Engineer: The surface this antibody Fv covers is a largely helical face of a bacterial DUF433 domain-containing protein, mixing hydrophobic and charged side chains.

Target: MSTKVAHPYITSKEDIGGGKPVIVGTRTRVANIVAYYRLGFSPEELAREFPHLTLSQIHDALSYYYEHQRDIDKEIDENSEENIKKLIQK

Starting Fv: VH: QVQLQESGPGLVKPSQTLSLTCSFSGFSLTSLGVAYGWIRQPSGKGLEWLAHINSLDRTFYNPSLKSRLTISKDTSKNQVSLKITSVTAADTAVYFCARIPIGGFRIDSWGQGTLVTVSS VL: DIQMTQSTSSLSASVGDRVTITCRASQSIYGYLNWYQQKPGKAVKLLIYWADELQSGVPSRFSGSGSGTDYTLTISSLQQEDFATYFCQQGNPFPFTFGQGTKLEIK

Co-folded model of the target and the binder:
């Protein structure tokens, strides 16, 4: 029997966020929350940047991140490459 | 292809301010997931991470030099700059600018480096 | 601050040899370990990130491994162009820190 770690505010559904982890009931990806966190935002600052989210949802996303670090870090890098492609026009 | 080119004074006198500029080509400084920064290597010594700045203009400074460092970004010129105040001979080093994806804080592109000598 | 130690400052090897270079962190860095190659007159080059991911354009003879505090870079069959200095760097937490380097020399 495996140890259960519950993340009540996180879901991964194919038709939402391309199957990436999101906050339940939103399109907000865990990777986006984590990207801001790694840019230096505190959880309270994250709540201001994501005003549709509660601190409980934000902390659950960070908890999920620490159990799935490599997958989320890879997603952050992939988003950076797409942003680079969009900015080449300048 | 991303290219980074450092520009610096070569020689700086003690107690003066060292100013460095990095020009980026092939890439815009607005990517959310990328930071830009400065690394130095004193002669015969290891590499030292000095500072980085991200797309939201948040700055991070090595605590050992924090009060002397200022990093800034000019997106319109595609430039990142570093200032080091009150320099001494200990600040003599090769200075590298760096492109830093934040997903692991690796340096995926380095400049060639510019030597700065602090001497009277 | 996390100290990164490369216990070997210089290593002699021949073309075709299998070479390993080690790096130890003073506390766990959870796989946030990057490897770089430095040659005189050339820009520093990223080889490996996240302990074991090969950077695009880097030959497959380079590989990385490790977890916790202990990490290795392996060159499976050394080529003439691989003689250089190799640095590890930890990417979590800030301030990010480097090993002092291992110079790989021709024997």
């Amino acid at each position: 029997m495996s140890t259960k770690v519950a993340h009540p505010y996180i879901t991964s559904k194919e038709d939402i966020g391309g199957g990436k982890p999101v906050i339940v009931g939103t399109r907000t990806r865990v990777a986006n929350i984590v990207a801001y966190y790694r840019l230096g935002f505190s959880p309270e600052e994250l709540a201001r940047e994501f005003p549709h989210l509660t601190l409980s949802q934000i902390h659950d996303a960070l908890s999920y991140y620490y159990e799935h670090q490599r997958d989320i870090d890879k997603e952050i890098d992939e988003n950076s490459e797409e942003n680079i492609k969009k900015l080449i026009q300048k | 292809q991303v290219q980074l080119q450092e520009s610096g004074p070569g020689l700086v006198k003690p107690s003066q301010t060292l100013s460095l500029t990095c020009s980026f080509s092939g890439f815009s400084l607005t990517s959310l997931g990328v930071a830009y920064g400065w690394i130095r290597q004193p002669s015969g010594k290891g590499l030292e991470w000095l500072a980085h700045i991200n797309s939201l203009d948040r700055t991070f400074y090595n605590p050992s030099l924090k009060s002397r460092l200022t990093i800034s970004k000019d997106t319109s010129k595609n430039q990142v700059s570093l200032k080091i105040t009150s320099v001494t001979a200990a600040d003599t080093a090769v200075y590298f600018c760096a492109r830093i994806p934040i997903g692991g804080f690796r340096i995926d592109s380095w400049g060639q480096g510019t030597l700065v000598t602090v001497s009277s | 601050d996390i100290q990164m130690t490369q216990s070997t400052s210089s290593l002699s090897a021949s073309v075709g040899d299998r070479v390993t270079i080690t790096c130890r962190a003073s506390q766990s860095i959870y796989g946030y370990l990057n490897w770089y190659q430095q040659k005189p007159g050339k820009a520093v080059k990223l080889l490996i990130y996240w302990a074991d991911e090969l950077q695009s354009g880097v030959p497959s003879r380079f590989s990385g491994s490790g977890s916790g505090t202990d990490y290795t870079l392996t060159i499976s069959s050394l080529q003439q162009e691989d003689f250089a200095t190799y640095f590890c760097q930890q990417g979590n937490p800030f301030p990010f820190t480097f090993g002092q380097g291992t110079k790989l020399e021709i024997k």

Analyst: Every structure and binding effect here comes from computation rather than measurement. Numbering is sequential along each chain, and residues without a heavy-chain or light-chain label are the target's. The parent is the best design so far.

Engineer: Hypothetically, would heavy-chain S28V and R99K make binding worse or better?

Analyst: Neither, by prediction, so the parent stays. Heavy-chain V28 rests against L87, which serine only grazes, while heavy-chain K99 loses arginine's faint touch on I84.

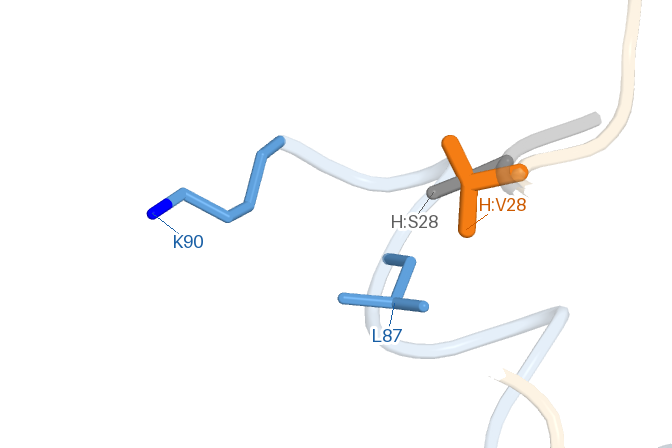
Heavy-chain S28V near L87 and K90, with the old side chain gray, the new orange and target residues blue. Only one of the repeated predictions is pictured each time, with dashes for its possible hydrogen bonds; the text counts only contacts that most of the models share.

Engineer: Heavy-chain G33F and G103L: keep or toss?

Analyst: Keep; predicted binding improves. Both glycines lose backbone hydrogen bonds, to S80 and D77 respectively, as the pose shifts. Heavy-chain F33 now meets A35, Y36, L39, E81 and I84, while heavy-chain L103 covers D73 and I76 and bonds to R38 through its backbone. Burying more hydrophobic surface probably helps.

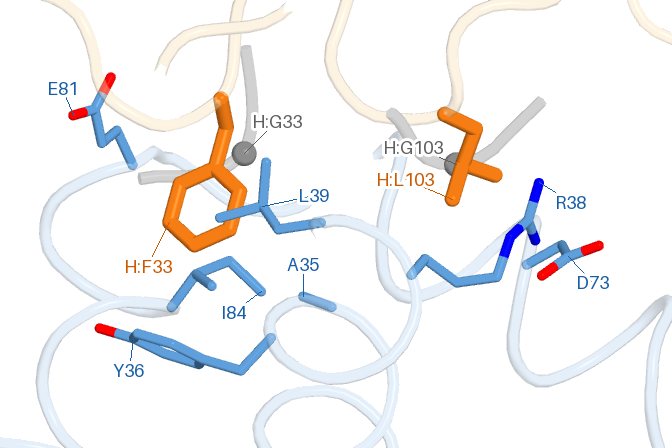
Heavy-chain G33F and G103L among A35, Y36, R38, L39 and D73.

Engineer: Does the candidate with heavy-chain F33Y, N54I and I102T show enhanced affinity?

Analyst: No, predicted affinity is diminished. The pose shifts, and heavy-chain Y33 leaves the A35 and L39 patch to lie against N83 and I84. Heavy-chain I54 cannot make asparagine's hydrogen bond to the L39 backbone, and heavy-chain T102 loses isoleucine's packing against I76.

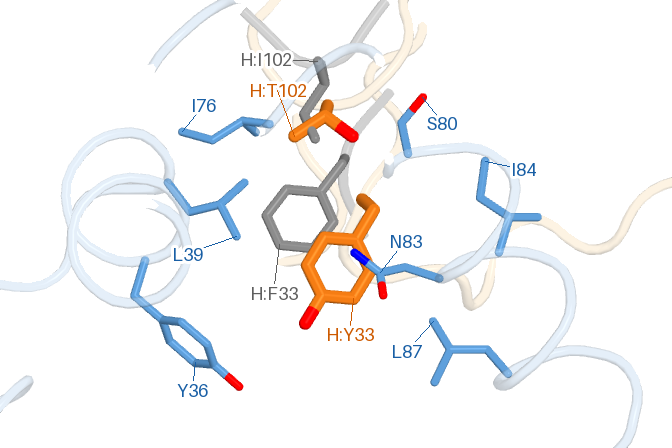
Heavy-chain F33Y and I102T near L39, I76, N83 and I84.

Engineer: True or false: heavy-chain L32I and L103T with light-chain F96I change binding very little.

Analyst: False; modelled binding improves greatly, making this the parent. Heavy-chain T103 loses the R38 bond but still covers D73 and I76, adding a hydrogen bond to D77, a natural partner for a hydroxyl. In the shifted pose, heavy-chain I32 sheds most of leucine's contacts, and light-chain position 96 stays off the target. No single substitution can take the credit.

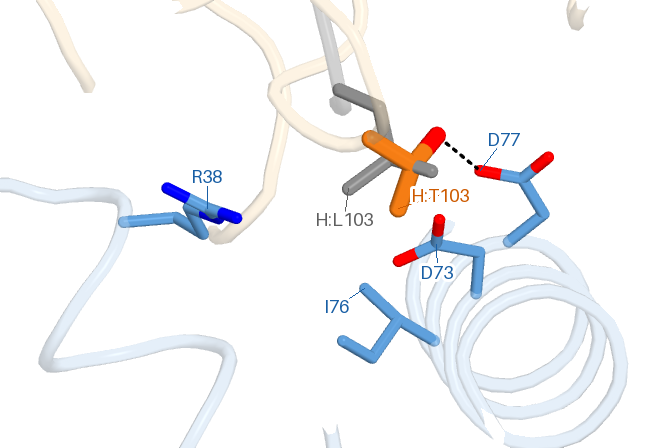
Heavy-chain L103T beside R38, D73, I76 and D77.

Engineer: Would heavy-chain S31G and N54D with light-chain D52N make binding worse or better?

Analyst: Far worse, by prediction. The heavy-chain substitutions remove hydrogen bonds to S80 and the L39 backbone, and light-chain N52 reduces a salt bridge with R70 to a hydrogen bond.

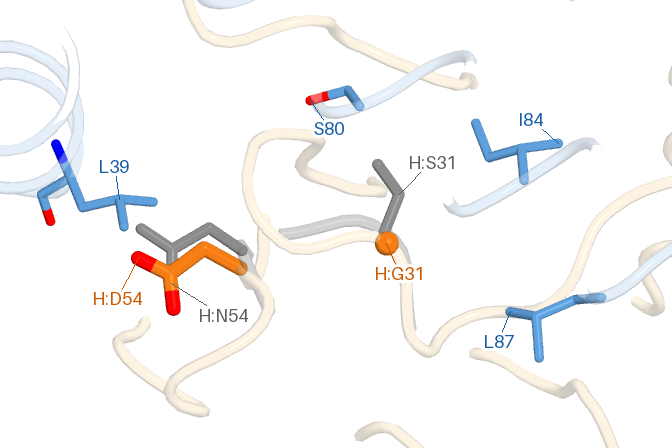
Heavy-chain N54D and S31G near L39 and S80.

Engineer: Heavy-chain T103S and R106Y with light-chain Y30N: keep or toss?

Analyst: Toss; predicted binding worsens. D77 loses threonine's packing, and its salt bridge with heavy-chain R106 becomes a hydrogen bond, plausibly leaving its charge less well balanced. Light-chain position 30 skims Q69 either way.

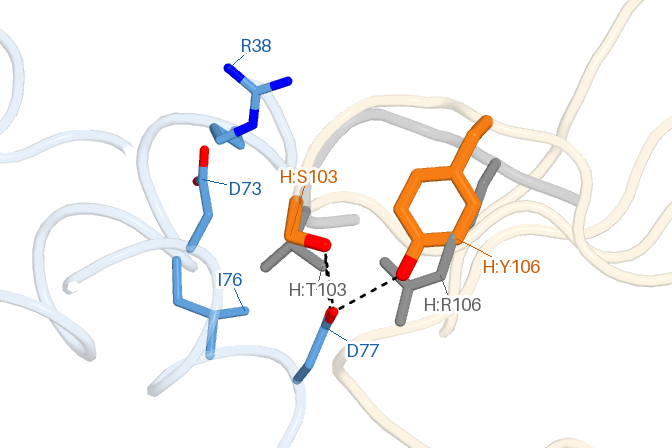
Heavy-chain T103S and R106Y around D73, I76 and D77.

Engineer: Do heavy-chain S31I and T103S enhance affinity over the parent?

Analyst: No, computed affinity is comparable, so the parent stays. Heavy-chain I31 trades the S80 hydrogen bond for contact with I84. Heavy-chain S103 packs less than threonine but preserves the D77 bond.

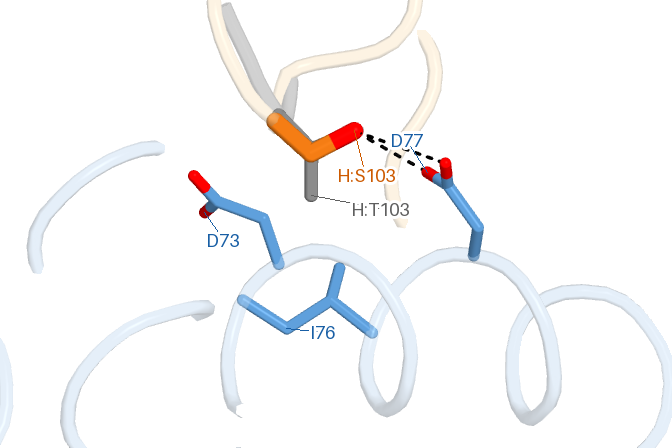
Heavy-chain T103S beside D73, I76 and D77.

Engineer: True or false: heavy-chain R99W and light-chain Y32F change binding very little.

Analyst: False; predicted binding deteriorates. Lacking tyrosine's hydroxyl, light-chain F32 loses hydrogen bonds to Y65, Q69 and D73. That seems the likelier cause, since heavy-chain W99 gives up only a glancing contact with I84.

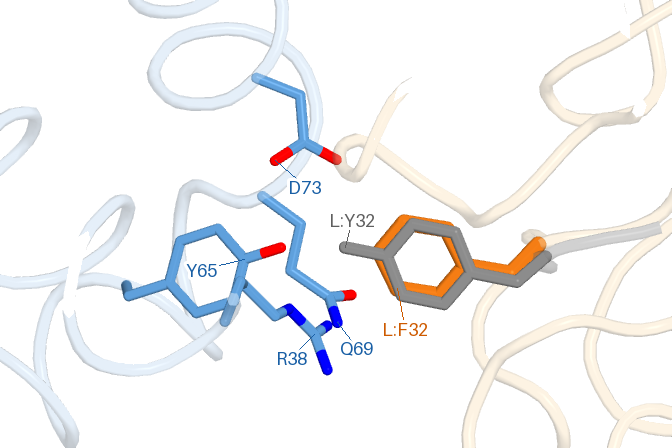
Light-chain Y32F near Y65, Q69 and D73.

Engineer: Would heavy-chain S31M, F33Q and I102R make a worse binder or a better one?

Analyst: A far worse one, as modelled. Glutamine and arginine give up the packing that phenylalanine and isoleucine supply around A35, L39 and I76, probably suiting that greasy patch poorly. Methionine also drops the S80 bond.

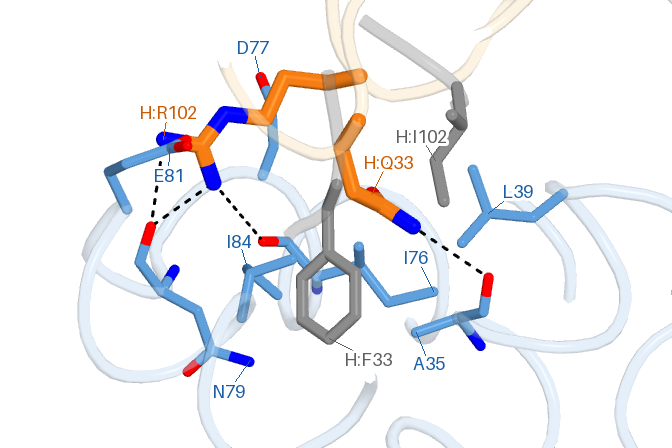
Heavy-chain F33Q and I102R near A35, L39 and I76.

Engineer: Light-chain Y32V, E53F and N92R: keep or toss?

Analyst: Toss; predicted binding worsens sharply. Valine loses tyrosine's hydrogen bonds, and phenylalanine loses glutamate's salt bridges to R70 and K74. As the pose shifts, light-chain R92 bonds to Y66 and Q69 instead of R38, apparently too little compensation.

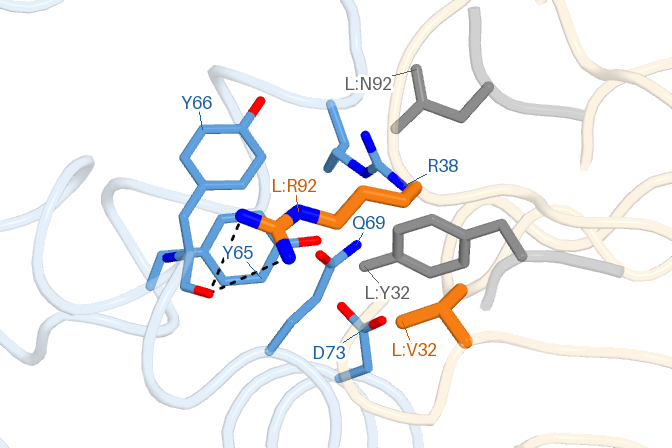
Light-chain Y32V and N92R among R38, Y65, Y66 and Q69.

Engineer: Does the candidate with heavy-chain F33H and light-chain Y32N show enhanced affinity?

Analyst: No, expected affinity is diminished. Histidine keeps I76 and S80 but lets go of A35, L39 and N79, while asparagine holds none of tyrosine's partners.

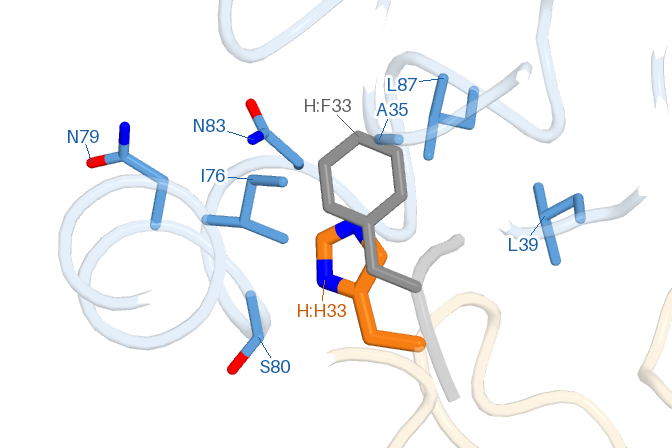
Heavy-chain F33H near A35, L39, I76 and S80.

Engineer: True or false: light-chain Y30H, Y32P and E53D hardly alter binding.

Analyst: False; modelled binding deteriorates severely. Proline loses the tyrosine network, and the shorter aspartate reaches R70 but no longer K74. Light-chain H30 gains a backbone hydrogen bond to Q69 without rescuing the candidate.

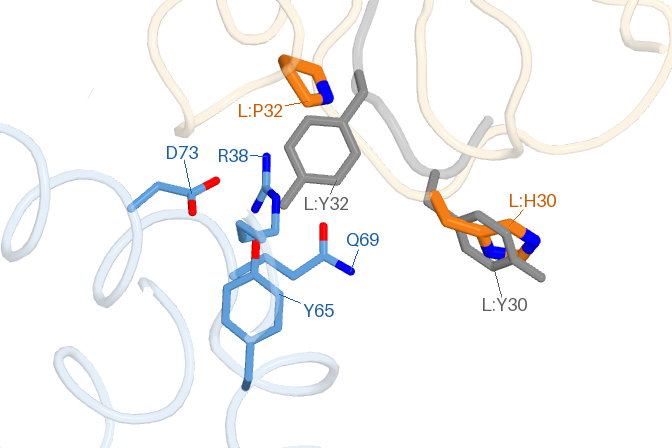
Light-chain Y32P and Y30H near Y65, Q69 and D73.

Engineer: Would heavy-chain I32L, F33G and T103G make binding worse or better?

Analyst: Far worse, by prediction. This restores the starting heavy chain. Leucine gains E81, I84 and K85, but the glycines surrender packing around L39 and I76 and the D77 hydrogen bond. Light-chain F96I alone therefore seems unable to explain the earlier gain.

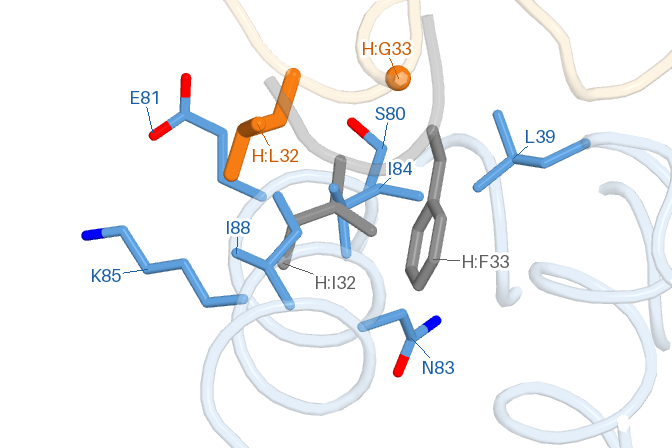
Heavy-chain F33G and I32L near L39, E81, I84 and K85.

Engineer: Heavy-chain I32E and R58I: keep or toss?

Analyst: Either; predicted binding is about the same, and the parent stays. Heavy-chain position 32 only brushes L39 in both. Heavy-chain I58 retains F41 but loses the G40 hydrogen bond and E45 salt bridge, suggesting these matter little.

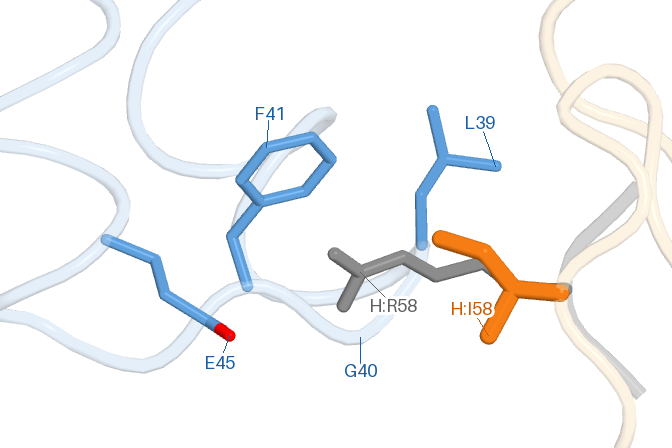
Heavy-chain R58I beside G40, F41 and E45.

Engineer: Do heavy-chain S31K and F33S with light-chain N92Y enhance affinity?

Analyst: Yes, predicted affinity is enhanced, and this becomes the parent. Heavy-chain K31 bonds to the D77 backbone instead of S80, light-chain Y92 replaces a hydrogen bond to R38 with packing, and heavy-chain I32 gains E81. Heavy-chain S33 keeps only I76 from the ring's broad footprint, so the contacts explain this only partly.

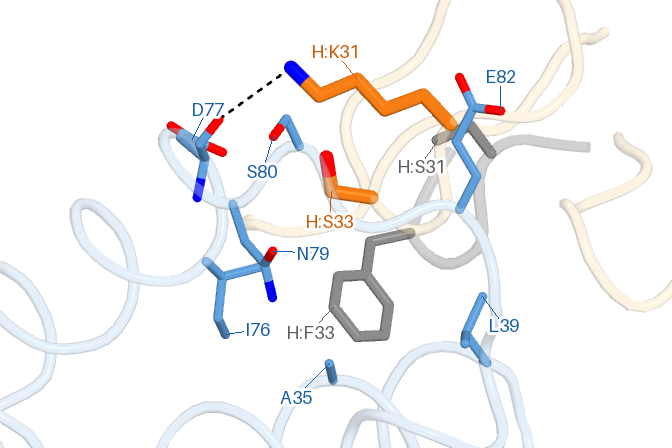
Heavy-chain F33S and S31K near I76, D77 and S80.

Engineer: True or false: heavy-chain I32E with light-chain Y32F and E53A changes binding very little.

Analyst: False; computed binding falls steeply. In this parent, heavy-chain I32 lies along E81 to I84 and L87, packing that glutamate loses, perhaps repelled by the acids there. The light-chain substitutions remove hydrogen bonds to Y65 and D73 and salt bridges to R70 and K74.

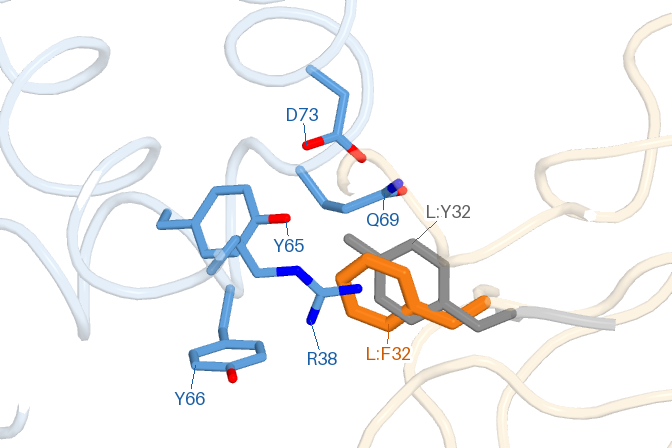
Light-chain Y32F among Y65, Y66, Q69 and D73.

Engineer: Would heavy-chain S28E, S33D and P101S make binding worse or better?

Analyst: Worse, by prediction. Heavy-chain D33 leaves I76 for S80 and puts negative charge near D77, a likely repulsion. The other two positions have marginal contact at most, before or after.

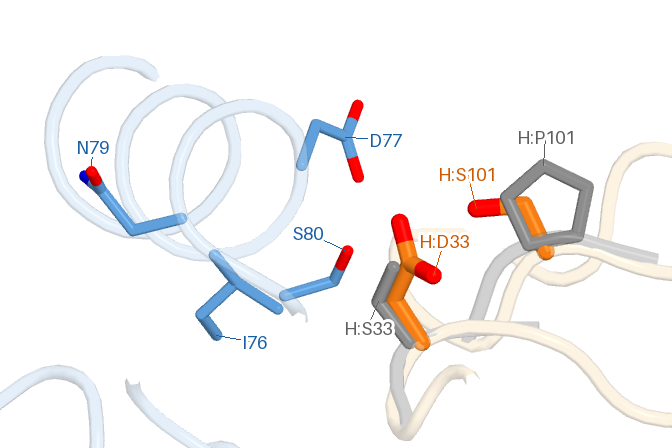
Heavy-chain S33D and P101S near I76, D77 and S80.

Engineer: Heavy-chain S33L and T103S with light-chain Y30S: keep or toss?

Analyst: Toss; modelled binding worsens. Leucine adds contact with I84, but heavy-chain S103 loses packing against D77, and light-chain S30 loses a backbone hydrogen bond to Q69. Those losses may outweigh the gain.

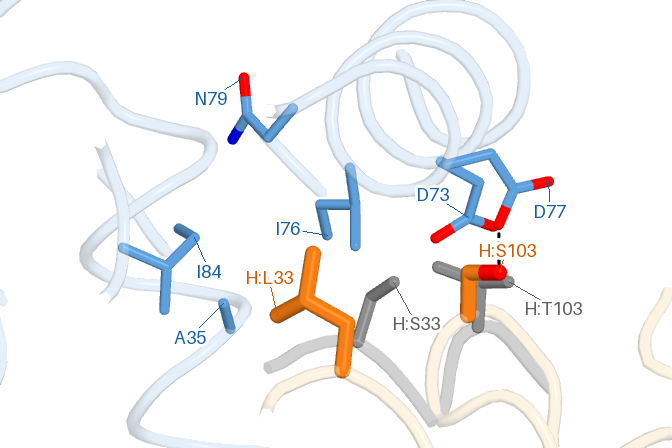
Heavy-chain T103S and S33L near I76, D77 and I84.

Engineer: Which design comes out best overall?

Analyst: The one carrying heavy-chain S31K, L32I, G33S and G103T with light-chain N92Y and F96I. It is predicted to bind far better than the start, with a confidently modelled interface.

Final Fv: VH: QVQLQESGPGLVKPSQTLSLTCSFSGFSLTKISVAYGWIRQPSGKGLEWLAHINSLDRTFYNPSLKSRLTISKDTSKNQVSLKITSVTAADTAVYFCARIPITGFRIDSWGQGTLVTVSS VL: DIQMTQSTSSLSASVGDRVTITCRASQSIYGYLNWYQQKPGKAVKLLIYWADELQSGVPSRFSGSGSGTDYTLTISSLQQEDFATYFCQQGYPFPITFGQGTKLEIK

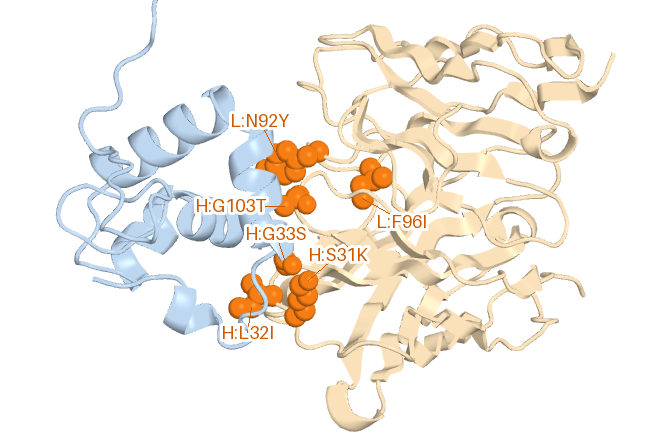
The final complex, target pale blue and binder pale orange, with side chains that differ from the start as orange spheres.

Engineer: What does this target want from a binder?

Analyst: Substitutions come in groups, so individual preferences are inferences. Around D73 and D77, the predictions favor hydrogen-bond donors and positive charge: light-chain Y32 and heavy-chain K31, T103 and R106. Opposite R70 and K74, they favor acids, light-chain D52 and E53.

They also favor hydrophobic packing from heavy-chain I102 against A35, L39 and I76, heavy-chain I32 near I84, and light-chain Y92 along R38, with heavy-chain N54 bonding to the L39 backbone. Heavy-chain position 33 accepts phenylalanine or serine in the right company, while the E45 salt bridge looks dispensable.

The predictions disfavor replacing light-chain Y32, shortening or neutralizing the acids facing R70 and K74, making heavy-chain position 102 polar, or placing an acid beside D77.